# Mutating a minibinder against a bacterial ASCH domain

The surface that the binder covered on its target, a bacterial ASCH domain-containing protein, was chemically mixed. One part was made of strands and loops rich in aspartate and arginine, with backbone groups open to hydrogen bonding. Another offered a cluster of tyrosines, with a phenylalanine and an arginine nearby.

Target sequence: MTIWESGRESKLLDDIIAGRKTVEGRLKRGKFAQYCVGDIIKLRRDIRDQDGVLCDGELDQARVKIVVIREYPNFLSLCQAEGYRRVIPHAASVVEAADEYNKYYSTNEQVDCGVLAVEIRTVHC

Starting binder, 66 residues: QSLLEQAFKVIEEIIAAKGMSKEKLKIAKRRFKAGAKKSKKSLKTLLQNLKEDLDDMIQRYFGAYA

The predicted pose of the binder on its target:
């Protein structure tokens, strides 16, 4: 079991705490390729400032456990299979949800790395 | 100053590799510079982070959600 620490933009963190967002999409590379079921992520509440920079905020505002990891060839198929509202609760469609990733991650990156659906559950410690 | 120029070149390479617009490039450069002024971390450390943790840097400076 590994304990990770990372930040989430404040609105996304609220979605996680409320149980609206239960799946996170990631490229299968770097630290995300090292994720294991049973790992804990301590979530910091990060704040996007007036300049648009996501700044480190308050530590340990929630904790989640990785309960399942599923692989997909791309974010569109991930959002289709997981139910797009569980991934991007504010999206009006599967395409809109996938676009939250596709605007920053190319088709080639997705083909080369694969993508992970990281299913999370809030935990109380 | 040359560290900032190195960081801008890394950001340019990222934007080009992802096929992102010139507008996103301008925004990312502005955000990196603004964040560097506010950060407790050295510019050298921030540049290293750009190179080593691309996904984190996309969230911080490019506006990604997930």
């Amino acid at each position: 079991m590994t304990i990770w620490e990372s930040g989430r933009e404040s609105k996304l963190l609220d979605d996680i705490i409320a149980g609206r967002k239960t799946v996170e999409g990631r490229l299968k590379r770097g630290k995300f390729a090292q994720y294991c079921v049973g790992d804990i992520i301590k979530l910091r509440r990060d704040i996007r400032d007036q300049d648009g920079v996501l700044c480190d905020g308050e530590l340990d505002q929630a904790r989640v456990k990785i309960v399942v990891i599923r692989e997909y060839p791309n974010f569109l198929s991930l959002c289709q299979a997981e139910g797009y509202r569980r991934v991007i609760p504010h999206a009006a469609s599967v395409v809109e949800a996938a676009d939250e990733y596709n605007k920053y991650y190319s088709t080639n990156e997705q083909v080369d790395c694969g993508v992970l659906a990281v299913e999370i559950r809030t935990v109380h410690c | 100053q040359s560290l900032l120029e190195q960081a801008f070149k890394v950001i340019e390479e990222i934007i080009a590799a992802k096929g992102m617009s010139k507008e996103k490039l301008k925004i990312a450069k502005r955000r990196f510079k603004a964040g560097a002024k506010k950060s407790k971390k050295s510019l050298k450390t921030l540049l290293q982070n750009l190179k080593e943790d691309l996904d984190d840097m996309i969230q911080r400076y490019f506006g990604a959600y997930a």

Every structure and every effect on binding described here was predicted by computation, and none was measured. Each mutant was made from the baseline, the best design up to that point, and compared with it.

## The charged residues of helix 4

With R60M, the binder was predicted to bind the target less tightly. In the starting design, R60 on helix 4 formed a salt bridge with target D56 and hydrogen-bonded to the backbone of target L54, despite the like charge of target R44 close by. Methionine keeps much of arginine's length but has neither its charge nor its side-chain hydrogen-bond donors. That loss may explain the decline, although the mutant could not be placed reliably on the target.

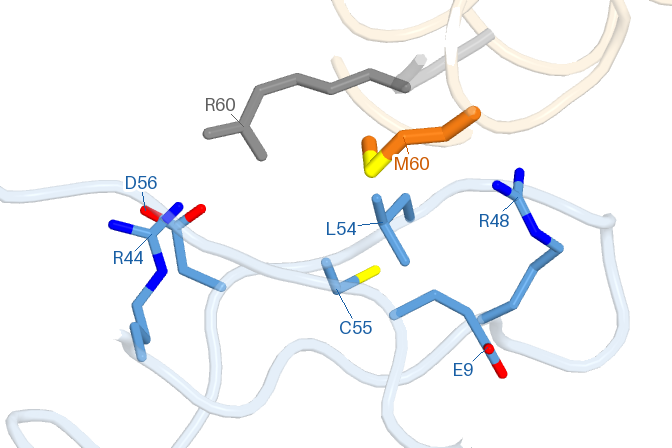
R60M laid onto the baseline pose near target R44, L54 and D56, with the old side chain gray, the new one orange and target residues blue. Each close-up shows one of several predicted models, with close polar atoms joined by dashes; the text goes by what most predictions agree on, which may be fewer bonds.

The D55M mutant bound far worse in the prediction. Binder D55, also on helix 4, had made a salt bridge with target R29, rested against target F32 and Y105, and hydrogen-bonded to Y105. Methionine can lie against aromatic rings, but it cannot balance an arginine's charge. No dependable pose emerged, so the importance of the lost polar contacts was an inference.

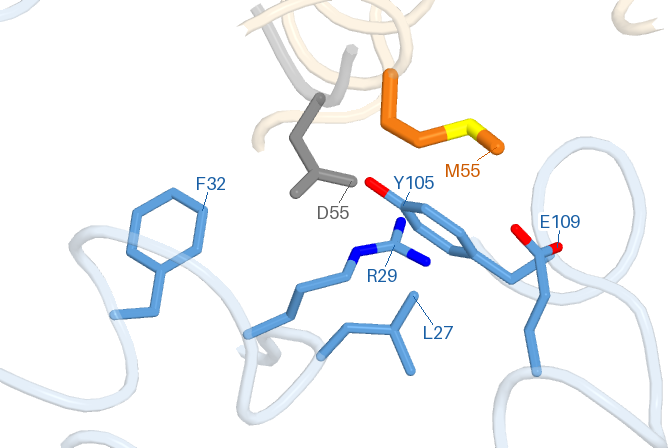
D55M among target R29, F32 and Y105.

D55V, at the same binder position, weakened predicted binding. Valine is much closer to aspartate in size, but it is branched and nonpolar, with nothing to replace the carboxylate that faced target R29. Its contacts remained uncertain, but the result suggested that a compact side chain was not enough.

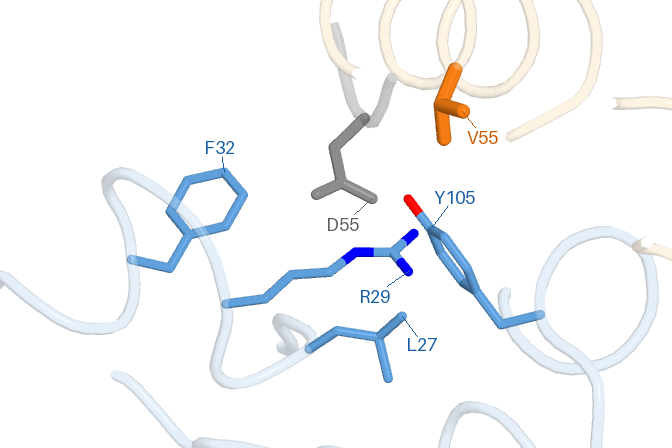
D55V laid onto the baseline pose beside target R29, F32 and Y105.

## Helix 1 and the C-terminus

The binder next received K18A/A66Q, and the computed outcome was essentially no change in binding. K18 on helix 1 had paired with target E109 and contacted target Y104, while the terminal A66 had touched target K21 and Y101. The mutant adopted a different pose, in which A18 grazed target G52, V53 and L54 and Q66 had no lasting partner. A similar outcome thus concealed a different arrangement and said little about either mutation alone. The starting design remained the baseline.

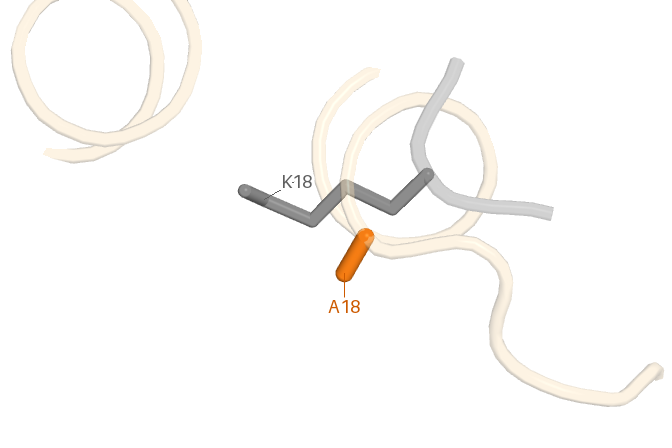
K18A with the old binder laid onto the new pose, and no target residue near enough to be drawn.

## Polar contacts from helices 4 and 2

With R60L, the modelled binder appeared to bind far less tightly. Leucine could reproduce neither arginine's salt bridge to target D56 nor its side-chain hydrogen bond to the backbone of target L54, and the mutant had no well-defined placement. Taken with R60M, this suggested that hydrophobic bulk was a poor substitute for a charged, hydrogen-bonding tip.

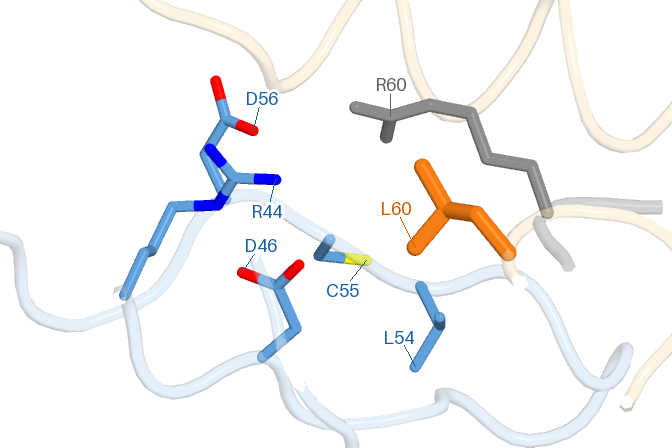
R60L near target R44, L54 and D56.

The R31N mutant was predicted to bind worse. R31, on binder helix 2, had lain along target G52 and V53 and donated hydrogen bonds to the backbone of target D51 and G52. Asparagine removed a positive charge near target R48 and could still donate hydrogen bonds, but it may have been too short to reach the same partners. The pose was too uncertain to confirm this.

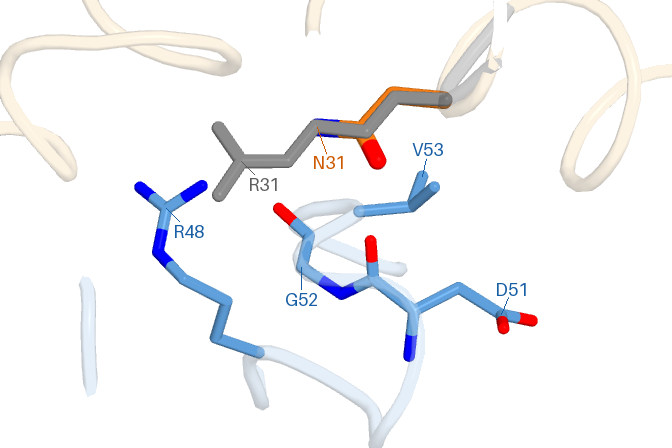
R31N laid onto the baseline pose beside target R48, D51, G52 and V53.

D55T in the binder weakened computed binding. Threonine resembles valine in shape but carries a hydroxyl, which might in principle have hydrogen-bonded to target Y105, though no trustworthy pose was available to show it. Methionine, valine and threonine all lack a negative charge, which pointed to the salt bridge with target R29 as the likely common loss.

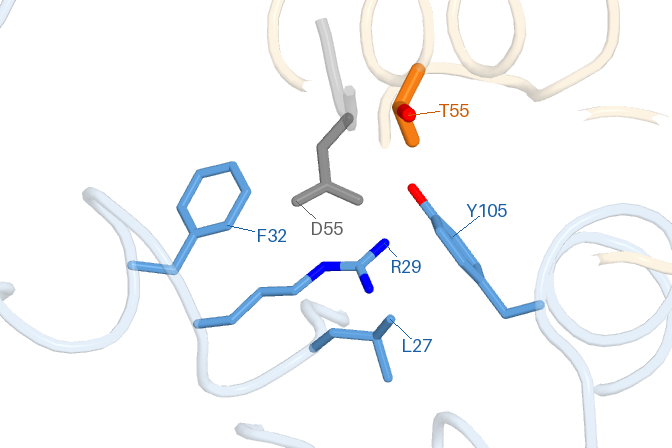
D55T laid onto the baseline pose near target R29, F32 and Y105.

## The C-terminal loop and the tyrosine cluster

The next mutation was A64P, and the predicted outcome was a decline. A64, in the binder's C-terminal loop, had sat against target Y104. Proline restricts the backbone and removes its amide hydrogen, so it may have prevented the loop from taking a suitable shape here. Where the proline would sit could not be established.

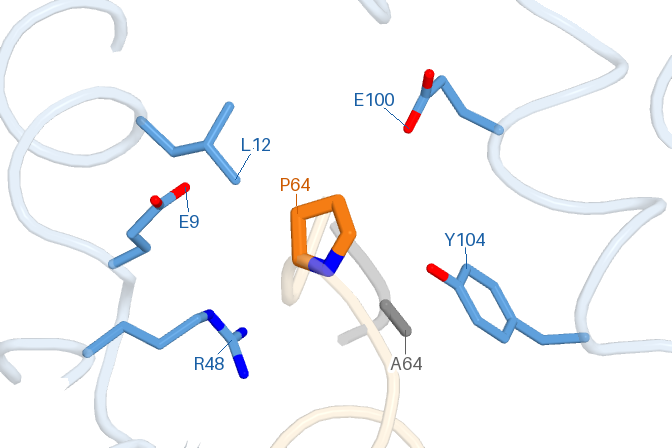
A64P with target L12, E100 and Y104.

With Y65F, the binder was expected to bind about as tightly as before. Y65 had leaned on target L12, whereas F65, lacking the hydroxyl, settled against target R26, Y101 and Y105. Meanwhile binder A64 lost its contact with target Y104. The gains and losses in packing may have cancelled, and the mutation was not kept.

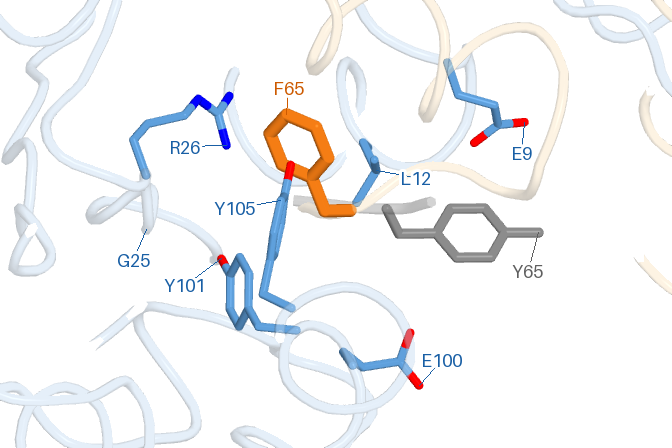
Y65F among target L12, R26, Y101 and Y105.

The A66Q mutant bound better in the prediction and became the baseline. Like alanine, Q66 touched target Y101 and hydrogen-bonded through its backbone to target K21. Its backbone now also bonded to target R26 and Y101, and its side chain to target R26 and Y105. Glutamine's amide can both donate and accept hydrogen bonds, which probably suited polar groups beyond alanine's reach. The same mutation had brought no net gain alongside K18A, in a different pose.

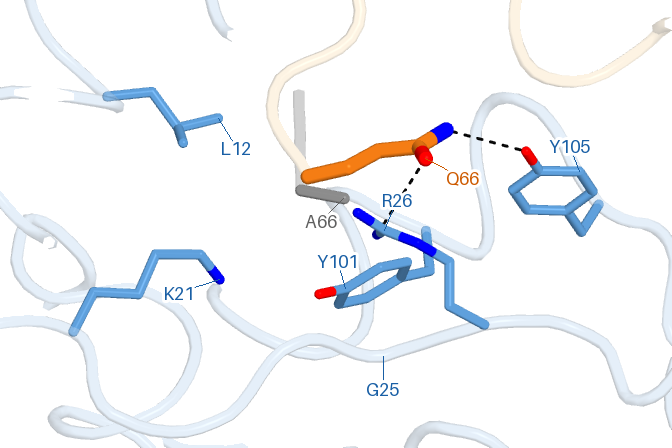
A66Q among target K21, R26, Y101 and Y105.

K18A/Y65P in the binder strengthened predicted binding, and both mutations were carried forward. In the A66Q baseline, Y65 had only brushed target I88 and E100, but P65 nestled against both and against target Y101 and Y104. Proline's ring often packs well against aromatic faces, and it may also have steadied the loop.

At the other site, A18 made only light contact. It gave up lysine's salt bridge with target E109 and hydrogen bond to the target Y104 backbone, but also removed a positive charge near target R29. Elsewhere, binder K24, L54 and A64 gained packing against target Y104, R29 and Y105, respectively, while the losses included the hydrogen bond from binder D55 to target Y105. The improvement could not be assigned to either mutation alone.

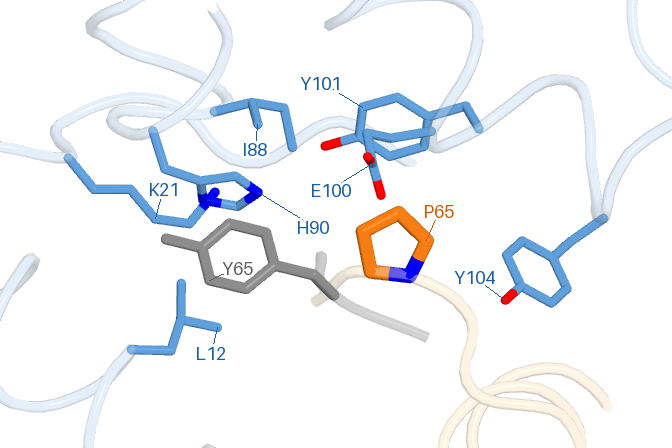
Y65P among target I88, E100, Y101 and Y104.

## The rim near target R29 and K103

Binder helix 4 then received L54P. The computed outcome was an improvement, and this mutant became the baseline. Leucine had packed against target R29, which proline only skimmed, so the local contact did not explain the gain. Farther along the helix, binder I58 regained packing with target Y104, and the backbones of binder R60 and F62 bonded to target R48 and Y104, respectively. Binder Q66 lost its bonds to the backbone of target G7 and E9. Proline often disrupts a helix, but here it may have adjusted how the helix sat.

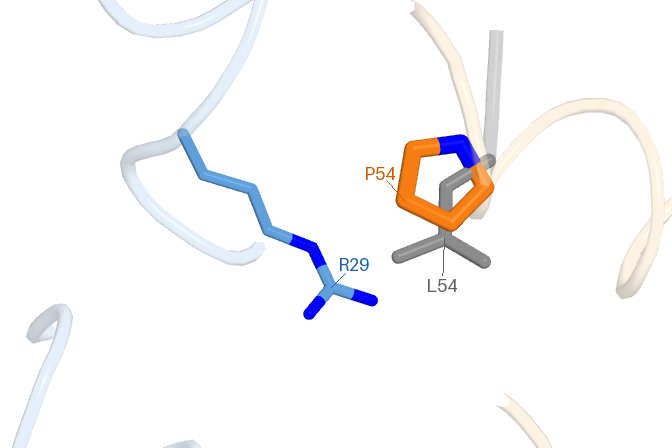
Binder L54P beside target R29.

With M20L, the modelled binder appeared to bind about as tightly, and the baseline stayed as it was. In the loop after helix 1, methionine and leucine alike made only glancing contact with target K103 and Y104, so exchanging one hydrophobic side chain for another probably mattered little. A salt bridge appeared between binder D53 and target K31, while that between binder K38 and target D51 disappeared.

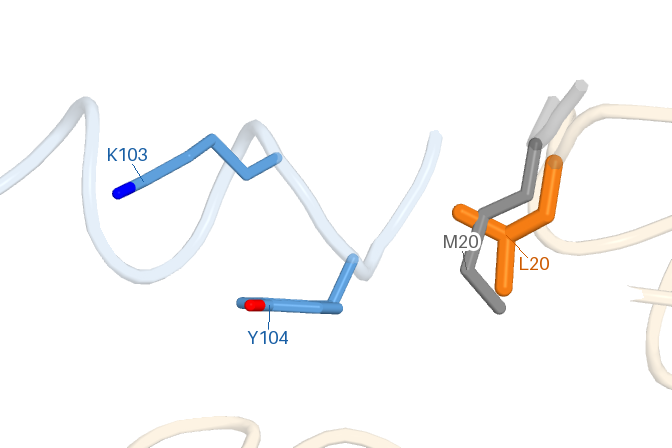
M20L near target K103 and Y104.

## Helix 2 and the target's acidic patch

The R31A/A34E mutant was predicted to bind worse. Binder R31 had held the backbone of target D51 and lain against G52 and V53, while binder A34 had just reached D51. Neither new residue kept a stable contact, and binder K38 lost its salt bridges to target D49 and D51. Removing the arginine may have loosened helix 2, and the glutamate may have been repelled by the aspartates, but the two effects could not be separated.

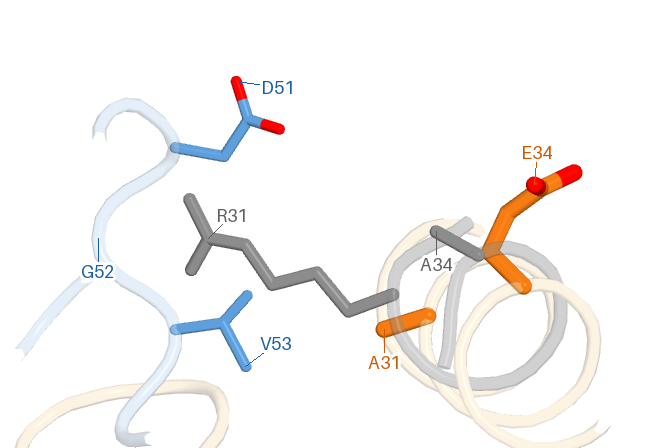
R31A/A34E with target D51, G52 and V53.

## The helices around target Y104, D51 and R29

F62L in the binder strengthened modelled binding and joined the baseline. At this helix 4 position, both phenylalanine and leucine rested on target Y104 and hydrogen-bonded to it through the backbone. The differences lay elsewhere. The backbone of binder Q59 gained a bond to target R48, and binder Q66 recovered its bonds to the backbone of target G7 and E9 while losing others to target R8, K21 and R26. The smaller leucine may have let its neighbors settle differently, though the contacts gave no clear cause.

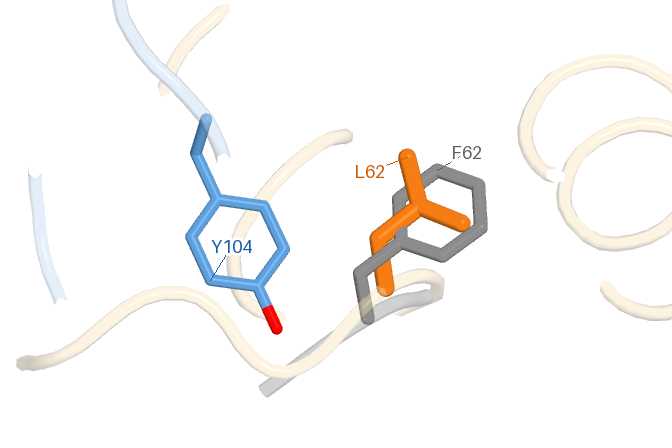
F62L beside target Y104.

The binder was then changed by A18M/R31P, and the predicted outcome was a steep decline. In the baseline, the backbones of binder A17 and A18 had hydrogen-bonded to target S106. Those bonds vanished, and M18 lay against target Y104. P31 kept none of arginine's contacts with target D51, G52 and V53, and binder K38 again lost its salt bridges, although binder R30 picked up target D51. Proline could have distorted helix 2 and methionine could have displaced helix 1, so either or both may have been responsible.

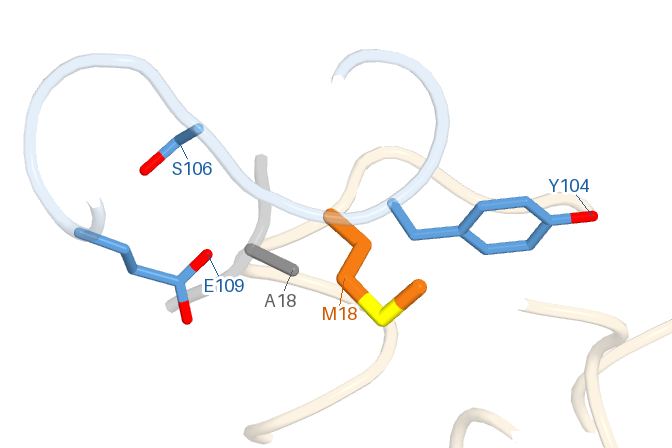
A18M near target Y104, S106 and E109.

With A18I/D55H, the binder was predicted to bind far less tightly. H55 still touched target R29, but without aspartate's salt bridge or its packing against target F32, and I18 merely grazed target E109. The pose shifted, the backbone bonds to target S106 were lost, and binder I58 left target Y104 and Y105. Histidine is bulkier than aspartate and usually neutral, so the result fitted the earlier mutants at position 55, although the branched isoleucine may also have contributed.

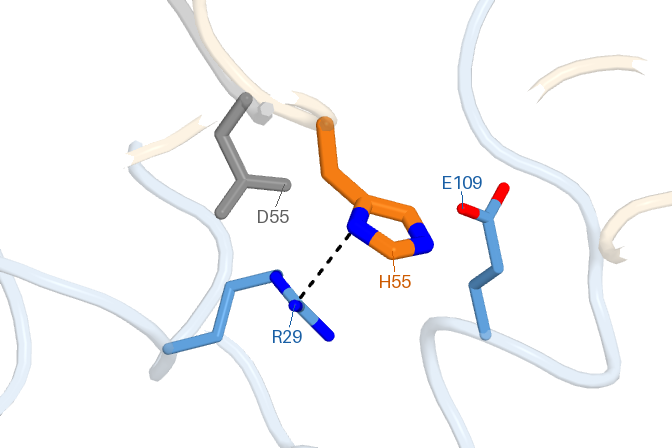
D55H near target R29 and E109, with the old binder laid onto the new pose.

## The interface as a whole

The best design overall carried K18A/L54P/F62L/Y65P/A66Q. It was predicted to bind far better than the starting design, and its interface was modelled with confidence.

Final binder sequence: QSLLEQAFKVIEEIIAAAGMSKEKLKIAKRRFKAGAKKSKKSLKTLLQNLKEDPDDMIQRYLGAPQ

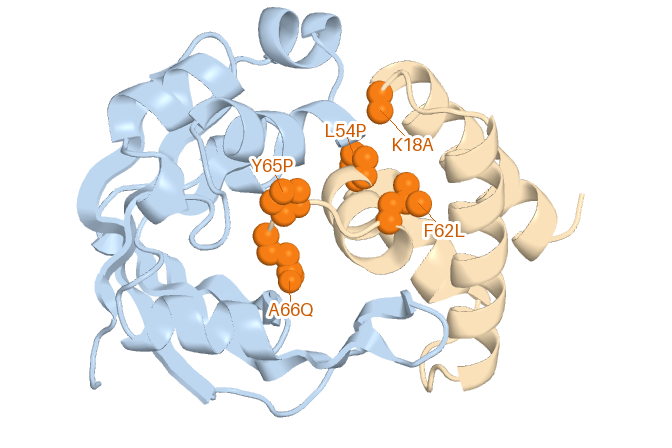
The whole final complex, with the target pale blue, the binder pale orange and the side chains of K18A/L54P/F62L/Y65P/A66Q as orange spheres.

The predictions favored a binder that met the target's charged groups with complementary ones. On helix 4, that meant aspartate at 55 for target R29, and arginine at 60 for target D56 and the nearby backbone. On helix 2, it meant arginine at 31 reaching along target D51 to V53, with lysine at 38 paired to target D49 and D51.

At the tyrosine cluster, they favored nonpolar packing from binder I58, L62, A64 and P65, followed by a glutamine at 66 able to hydrogen-bond. A small alanine at 18, whose backbone met target S106, was favored in combination with P65. Proline depended on position: it was favored at 54 and as part of that pair at 65, but disfavored at 64 and as part of a pair at 31.

The changes to avoid, by these predictions, were above all neutral replacements for binder D55 or R60, along with shorter residues in place of R31. Bulk at 18 and an acid at 34 were also suspect, though each was seen only alongside another mutation.